# Substitutions in a minibinder against a bacterial MarR family protein

Target, a bacterial MarR family protein: MPTEIRIKRIYEEPDSDDGHRVLVDRLWPRGMSKAVAQVDLWLKEFAPSTELRKWFHADSTDYEEFVNRYQRELEAHRSEIEQTVAAMTQPTITLVTAVKNPQRSHVPVLKQFLINLILAD

Starting design, a 68-residue minibinder: GPMTFKEMVRDFIWDFVRENMAGPDSDAKKIEKELKAALAAKVKAAGGKMTDKEMEASIKKTTYLAYQ

Co-folded model of the target and the binder:
Amino acid sequence: MPTEIRIKRIYEEPDSDDGHRVLVDRLWPRGMSKAVAQVDLWLKEFAPSTELRKWFHADSTDYEEFVNRYQRELEAHRSEIEQTVAAMTQPTITLVTAVKNPQRSHVPVLKQFLINLILAD
Amino acid sequence: GPMTFKEMVRDFIWDFVRENMAGPDSDAKKIEKELKAALAAKVKAAGGKMTDKEMEASIKKTTYLAYQ
Repeated sequence: MPTEIRIKRIYEEPDSDDGHRVLVDRLWPRGMSKAVAQVDLWLKEFAPSTELRKWFHADSTDYEEFVNRYQRELEAHRSEIEQTVAAMTQPTITLVTAVKNPQRSHVPVLKQFLINLILAD
Repeated sequence: GPMTFKEMVRDFIWDFVRENMAGPDSDAKKIEKELKAALAAKVKAAGGKMTDKEMEASIKKTTYLAYQ
């Protein structure tokens, strides 16, 4: 079980202190080779659904509703996510994303969901 | 409430990107060329018109959003 979860843009330089690097986007980041990205695990299935992303990026800017809907999607996959986290042996993991503004993305929501899973264990 | 023309174009591009630009080994330049041709055909089939410049702008905008 990890004890620390970080968030970085994948375009930031990898750091040996990043621990296990987990890509949490549905699409592979444009312009990034596998060698440069140093991604250890690609969890595209835990990213928001295509329909949720289309809704959010249309004319809607309601981030609070996006968070609520994404939390419901994560809860629907809870058992699979629990198994994935239970298999992680590194003390630190870094969630990496190509999203330009991670603070208003899906990544903090996923991070909090993972923290809650670890604390409930 | 059916889709507007703008929404149809956006959804077509988004779905094309998701289906074709997903992996680290994707040839993005080739796929973007195919996307422009496919969008032109889709617009024509829908009875619409878009200039090359409009298509390129829509592709750039929607592709960016699909990665967000």

The site combined a helical stretch of the target, including T50, R53, K54 and H57, with loops carrying R26, L27, W28, R30 and K100. It was rich in basic side chains. From the binder's first helix, W14 lay against target R53, K54 and H57, D15 formed a salt bridge with K54, and R18 hydrogen-bonded to T50. Binder A22 and P24, in the following loop, met target W28, and E32 in the second helix paired with target R30. At the binder's C-terminal end, A66, Y67 and Q68 reached target R53, L27, R30 and K100.

All structures and outcomes here were computed, with no affinity measurements behind them.

## Trial 1: P24D and E32L

Binder P24 rested against target W28 and K34, while binder E32 paired with target R30. Replacing them with aspartate and leucine was predicted to impair binding, and the starting design was kept. The variant had no reliable pose. Losing either the proline ring's packing or the charge opposite R30 could have been responsible.

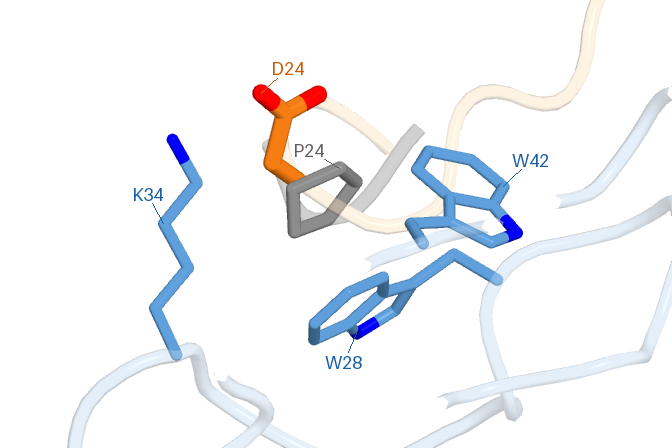
P24D overlaid on the earlier design's pose near target W28, K34 and W42, with the old side chain gray, the new one orange and target residues blue. The close-ups each come from a single predicted structure, whose polar contacts are dashed; the description keeps to bonds found in a majority of the models.

## Trial 2: A28I and Q68M

A28, in the binder's second helix, only grazed target R30, and the terminal Q68 hydrogen-bonded to the backbone of target K100. With isoleucine and methionine there, the design came out behind in the prediction and could not be placed with confidence. Methionine lacks glutamine's hydrogen-bonding amide, but its effect could not be separated from that of the bulkier isoleucine.

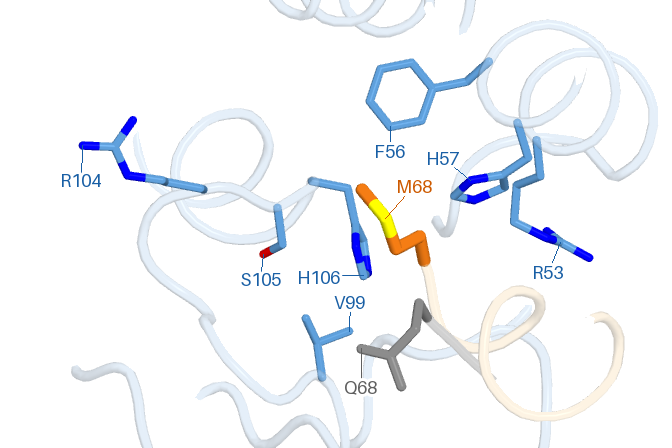
Q68M with target residues including R53, F56, V99 and H106.

## Trial 3: D15Q and Q68Y

These substitutions neutralized binder D15, the salt-bridge partner of target K54, and put an aromatic ring in place of the glutamine that bonded to target K100. Together they were predicted to be harmful. No dependable pose emerged, and this trial alone could not show which change mattered.

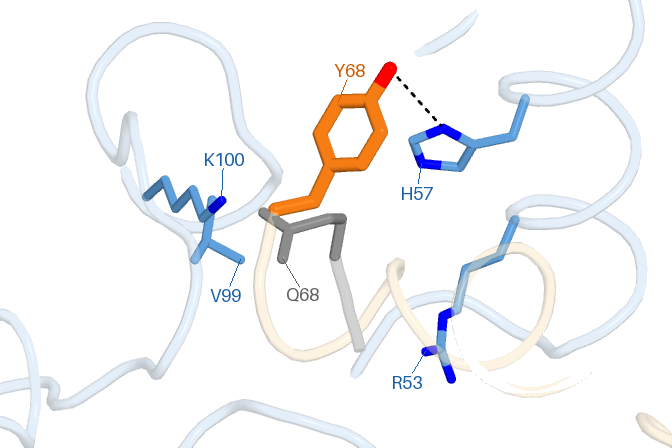
Q68Y beside target R53, H57, V99 and K100.

## Trial 4: Y64M and Q68M

Methionine replaced both binder Y64, which brushed target K100 from the third helix, and Q68, which bonded to that lysine's backbone. The variant fell behind the starting design in the prediction, with its placement uncertain. Removing polar groups from this end of the binder may have loosened its hold on the target loop.

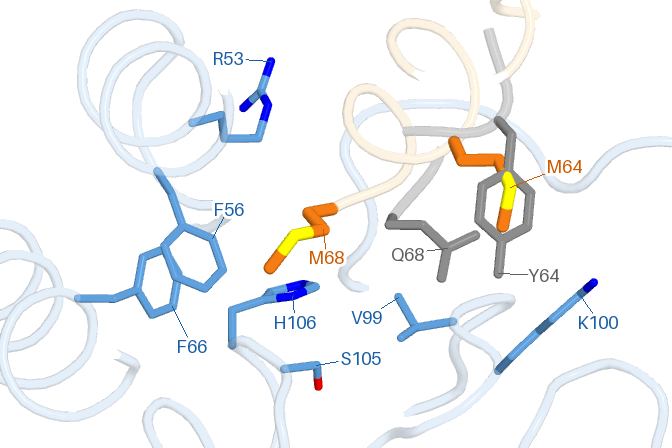
Y64M and Q68M with target residues including R53, V99, K100 and H106.

## Trial 5: A22L and E32Y

Binder A22 shared a backbone-to-backbone hydrogen bond with target W28, and binder E32 bridged to target R30. The prediction was that leucine and tyrosine would impair binding, and it offered no trustworthy pose. Leucine can in principle keep a backbone bond, whereas tyrosine cannot supply glutamate's charge, although crowding in the loop also remained possible.

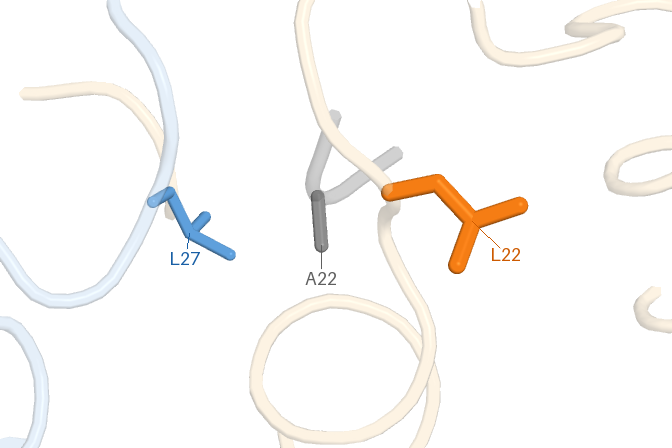
A22L next to target L27.

## Trial 6: R10K and Y64F

Both substitutions were conservative and involved marginal contacts: binder R10, in the first helix, just reached target A58, and Y64 just reached target K100. The pair was predicted to be harmful. The binding geometry became uncertain, a result that such light contacts did not explain.

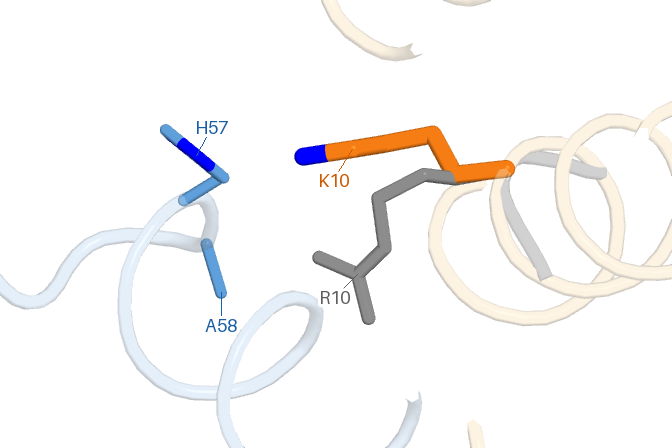
R10K superimposed on the earlier design's pose, with target H57 and A58.

## Trial 7: Y67N

Y67, in the binder's third helix, lay against target L27 and R30. Asparagine in its place came out behind in the prediction and left no convincing pose. A small polar amide probably could not cover the leucine and arginine side chains as a flat aromatic ring had.

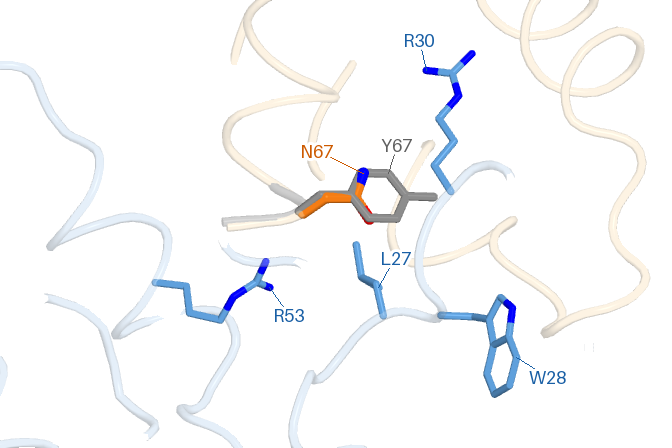
Y67N among target L27, W28, R30 and R53.

## Trial 8: Q68Y

Here tyrosine alone replaced binder Q68, the hydrogen-bond partner of the target K100 backbone. The substitution was predicted to be harmless but no real gain, so the starting design stayed. Y68 packed against target Y11, A98 and K100, and the backbone of binder L65 gained a hydrogen bond to target R53. These contacts may have offset the lost bond. The result also pointed to D15Q as the likely liability in trial 3.

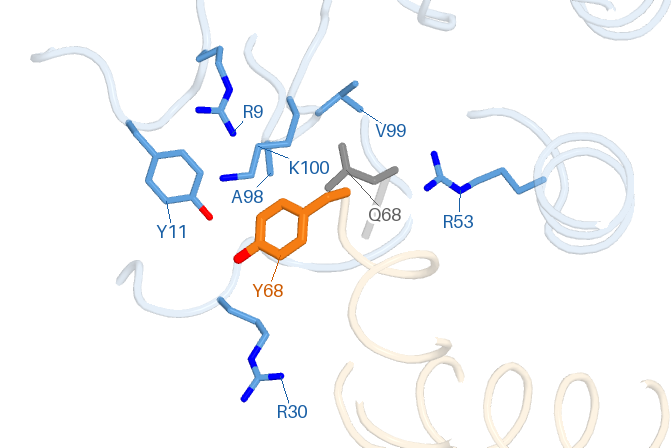
Q68Y with target residues including Y11, R53, A98 and K100.

## Trial 9: P24L and L65S

Binder P24 sat against target W28 and K34, while L65 in the third helix lightly touched target R53 and H57. Changing them to leucine and serine was predicted to impair binding, and the complex had no well-defined arrangement. Leucine preserved hydrophobicity at position 24, so proline's restraint on the loop may have mattered, but the serine could equally have caused the loss.

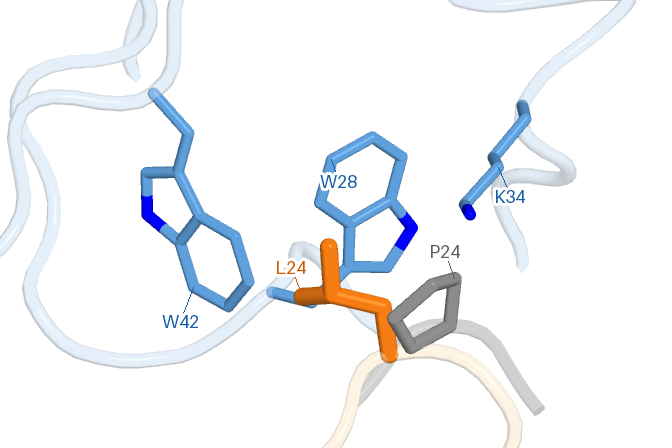
P24L laid onto the earlier design's pose, beside target W28, K34 and W42.

## Trial 10: R10F and Y67H

Phenylalanine replaced binder R10, which scarcely reached target A58, and histidine replaced binder Y67, which lay against target L27 and R30. This variant came out far ahead in the prediction and became the best design so far, with both substitutions carried forward.

F10 packed against target K54, H57 and A58, while H67 kept the tyrosine's partners. Elsewhere, binder D11 gained a salt bridge with target K54, and binder T63 settled against target R30. A plausible reading was that phenylalanine covered more of the target helix while removing a positive charge from a basic neighborhood. Histidine, unlike asparagine, preserved a ring at position 67. Neither substitution could be credited alone.

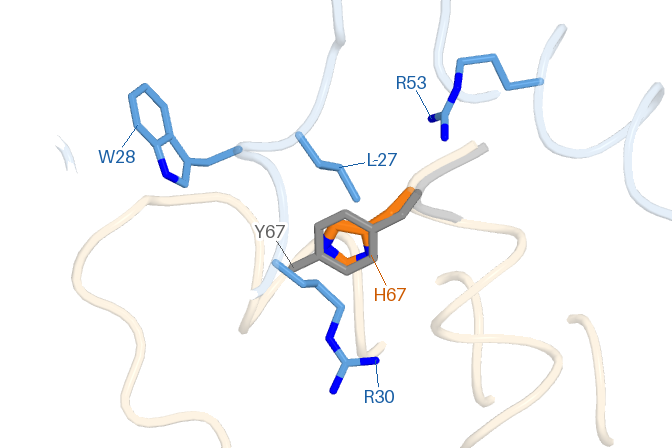
Y67H with target L27, W28, R30 and R53.

## Trial 11: W14R

In the best design so far, binder W14 lay across target R53, K54 and H57 and hydrogen-bonded to T50. Arginine there was predicted to be very harmful, and no reliable pose remained. The likely costs were the loss of a broad packing surface and the arrival of a positive charge beside target R53 and K54.

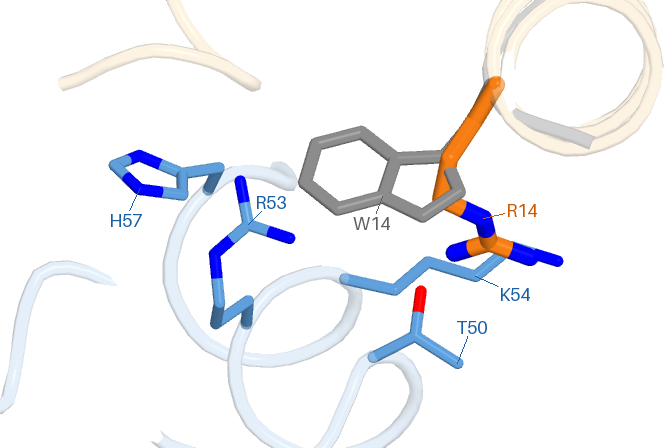
W14R overlaid on the earlier design's pose, with target T50, R53, K54 and H57.

## Trial 12: E32Y

The change at binder E32, salt-bridged to target R30, now came without A22L. It was predicted to impair binding. Y32 made no consistent contact with the target, suggesting that this position contributed through charge and that an aromatic ring offered nothing in exchange. That reading also fitted trials 1 and 5, both of which had removed the glutamate.

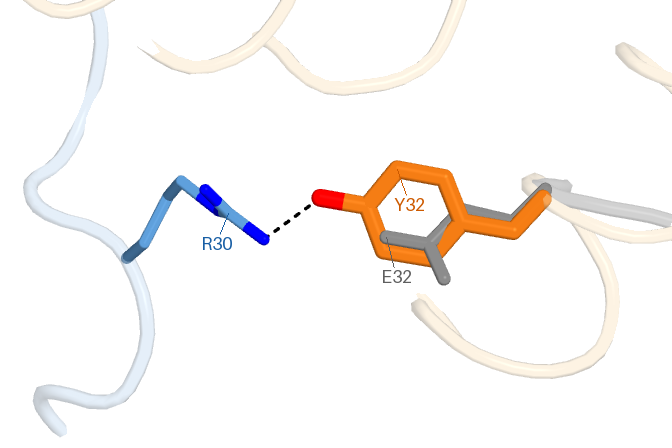
E32Y opposite target R30.

## Trial 13: F10W

Binder F10, resting on target K54, H57 and A58, was enlarged to tryptophan. The prediction put this variant far behind the best design so far. W10 still met H57 and A58 but no longer packed against K54. The larger ring system probably fitted this part of the helix less well, so aromatic character alone seemed insufficient.

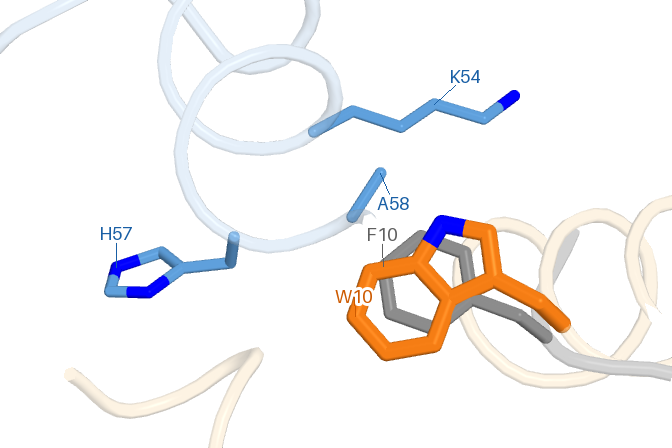
F10W against target K54, H57 and A58.

## Trial 14: D11E and Q68W

Binder D11, paired with target K54, was lengthened to glutamate, and Q68, bonded to the target K100 backbone, became tryptophan. The combination was predicted to impair binding severely.

E11 kept the salt bridge, but the pose shifted. W68 packed among target R53, F56, F66, V99, S105 and H106, with backbone hydrogen bonds involving target R26 and H106. Binder W14 gained packing and R18 a hydrogen bond at target T50, and binder A28 closed on target R30. Meanwhile, binder F10 lost target A58, W14 lost target H57, and D15 lost its bridge to target K54. The terminal tryptophan may have drawn the first helix out of position, though D11E could have contributed.

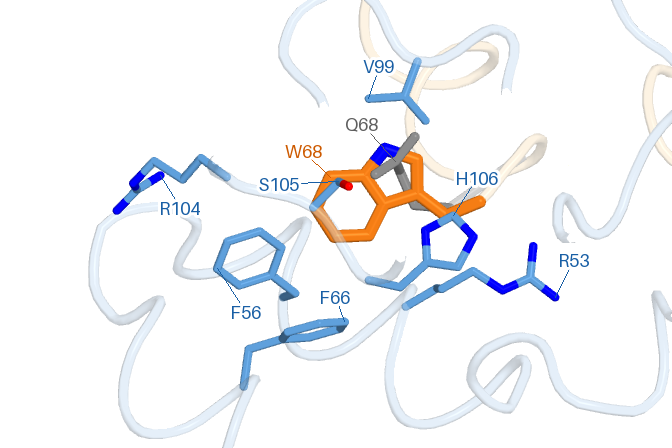
Q68W with the old binder laid onto the new pose, near target R53, F56, F66, V99 and H106.

## Trial 15: F10R and L65T

Binder F10, which covered target K54, H57 and A58, reverted to arginine, while L65, now packed against target H57, became threonine. The design came out far behind in the prediction. T65 still met H57, but R10 merely skimmed A58. Lost phenylalanine packing was therefore the likelier cause, supporting a role for R10F in trial 10 without isolating it.

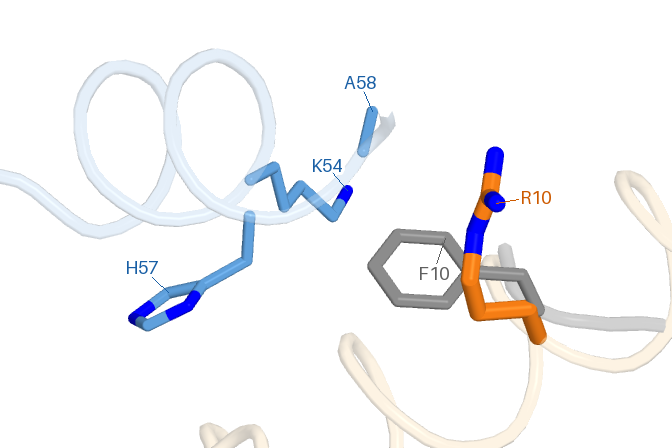
F10R beside target K54, H57 and A58.

## Trial 16: D11W

Tryptophan took the place of binder D11, a salt-bridge partner of target K54. This was predicted to be very harmful, and the binder could not be positioned reliably. Loss of the charge pair, added bulk between binder F10 and W14, or both could account for the result.

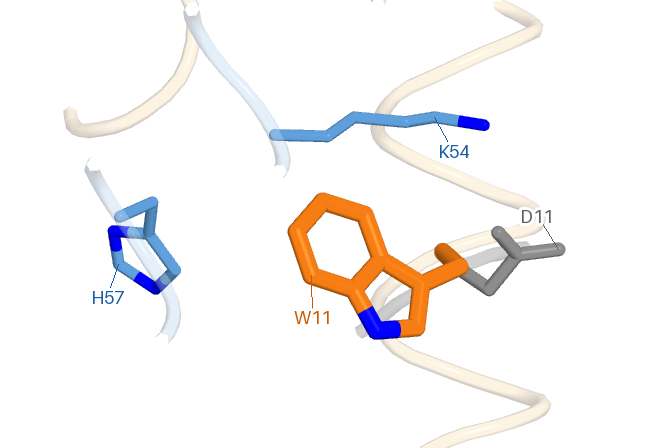
D11W near target K54 and H57.

## Trial 17: W14Q

Binder W14, with its hydrogen bond to target T50 and its packing across R53, K54 and H57, was changed to glutamine. Predicted binding was greatly impaired, with no credible pose. Because neutral glutamine fared badly as arginine had, charge repulsion was unlikely to be the whole explanation at this position. The indole ring itself appeared important.

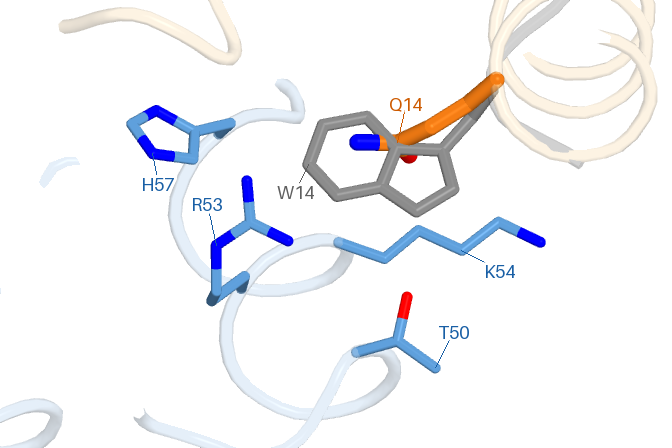
W14Q superimposed on the earlier design's pose, with target T50, R53, K54 and H57.

## Trial 18: R18E

Binder R18 leaned on target T50 in the best design so far, and in the starting design it had also sat close to the like charge of target R26. Reversing its charge was predicted to improve binding greatly, and the substitution was carried forward.

E18 packed against target L27 and T50, hydrogen-bonded to T50 and formed a salt bridge with target R53. The gain belonged to this substitution alone. It probably arose because a positive side chain in basic surroundings gave way to an acid able to pair with them.

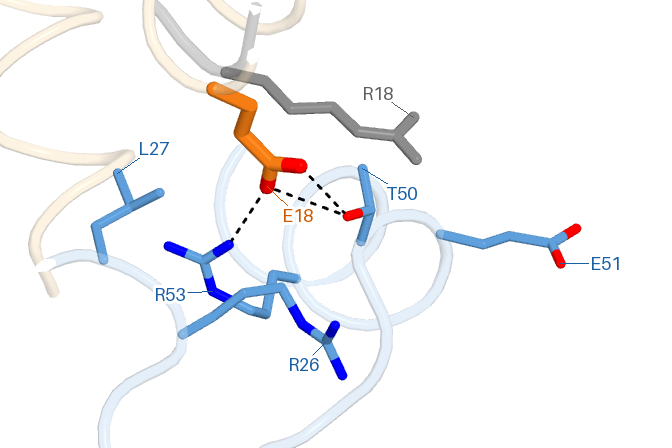
R18E among target R26, L27, T50, E51 and R53.

## Trial 19: E18D

Aspartate kept the charge of binder E18 but shortened the side chain that reached target L27, T50 and R53. It came out behind in the prediction, so glutamate was retained. D18 only brushed target R26, L27 and T50, without the hydrogen bond or salt bridge, and binder L65 lost its packing against target H57. The acid apparently needed glutamate's extra methylene to reach its partners.

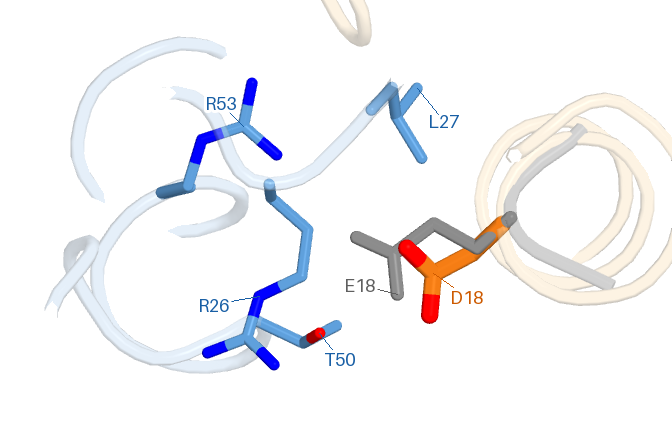
E18D with target R26, L27, T50 and R53.

## The design with R10F, R18E and Y67H

The best design overall came from trial 18 and stood far ahead of the start in the prediction.

Final sequence: GPMTFKEMVFDFIWDFVEENMAGPDSDAKKIEKELKAALAAKVKAAGGKMTDKEMEASIKKTTYLAHQ

Its interface was modelled with confidence and also included a salt bridge between binder K6 and target D59.

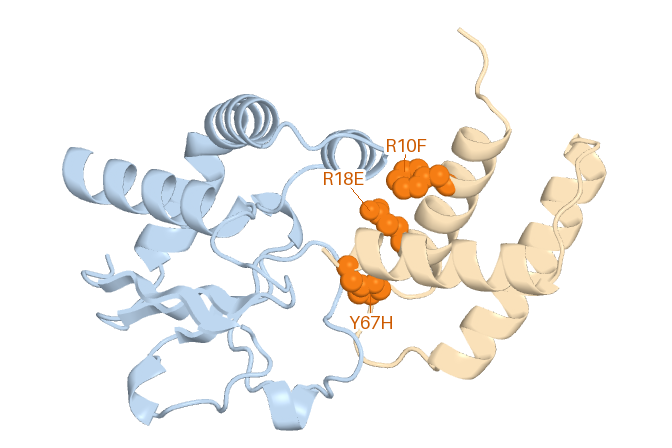
The whole final complex, with the target pale blue, the binder pale orange and side chains that differ from the start as orange spheres.

## What this target wants from a binder

The predictions favored a first helix that combined aromatic packing with well-placed acids. Binder F10 and W14 together covered target R53, K54, H57 and A58. Position 10 did best with phenylalanine, and position 14 with tryptophan. Around them, aspartates at binder 11 and 15 paired with target K54, and glutamate at 18 reached target T50 and R53. Length mattered along with charge, since aspartate at 18 fell short.

Beyond that helix, the predictions favored glutamate at binder 32 opposite target R30 and a ring at 67 against target L27 and R30, although histidine and tyrosine were never compared alone. Binder A22 and P24 held the loop against target W28 and seemed worth keeping, on the weaker evidence of paired substitutions. Position 68 accepted glutamine or tyrosine in the starting design.

The predictions argued against arginine at binder 10, 14 or 18, tryptophan at 10 or 11, removal of the interface acids, and polar amides in place of the rings at 14 and 67. They also counselled caution over extra contacts at the C-terminus when these came with a shift of the first helix away from its partners.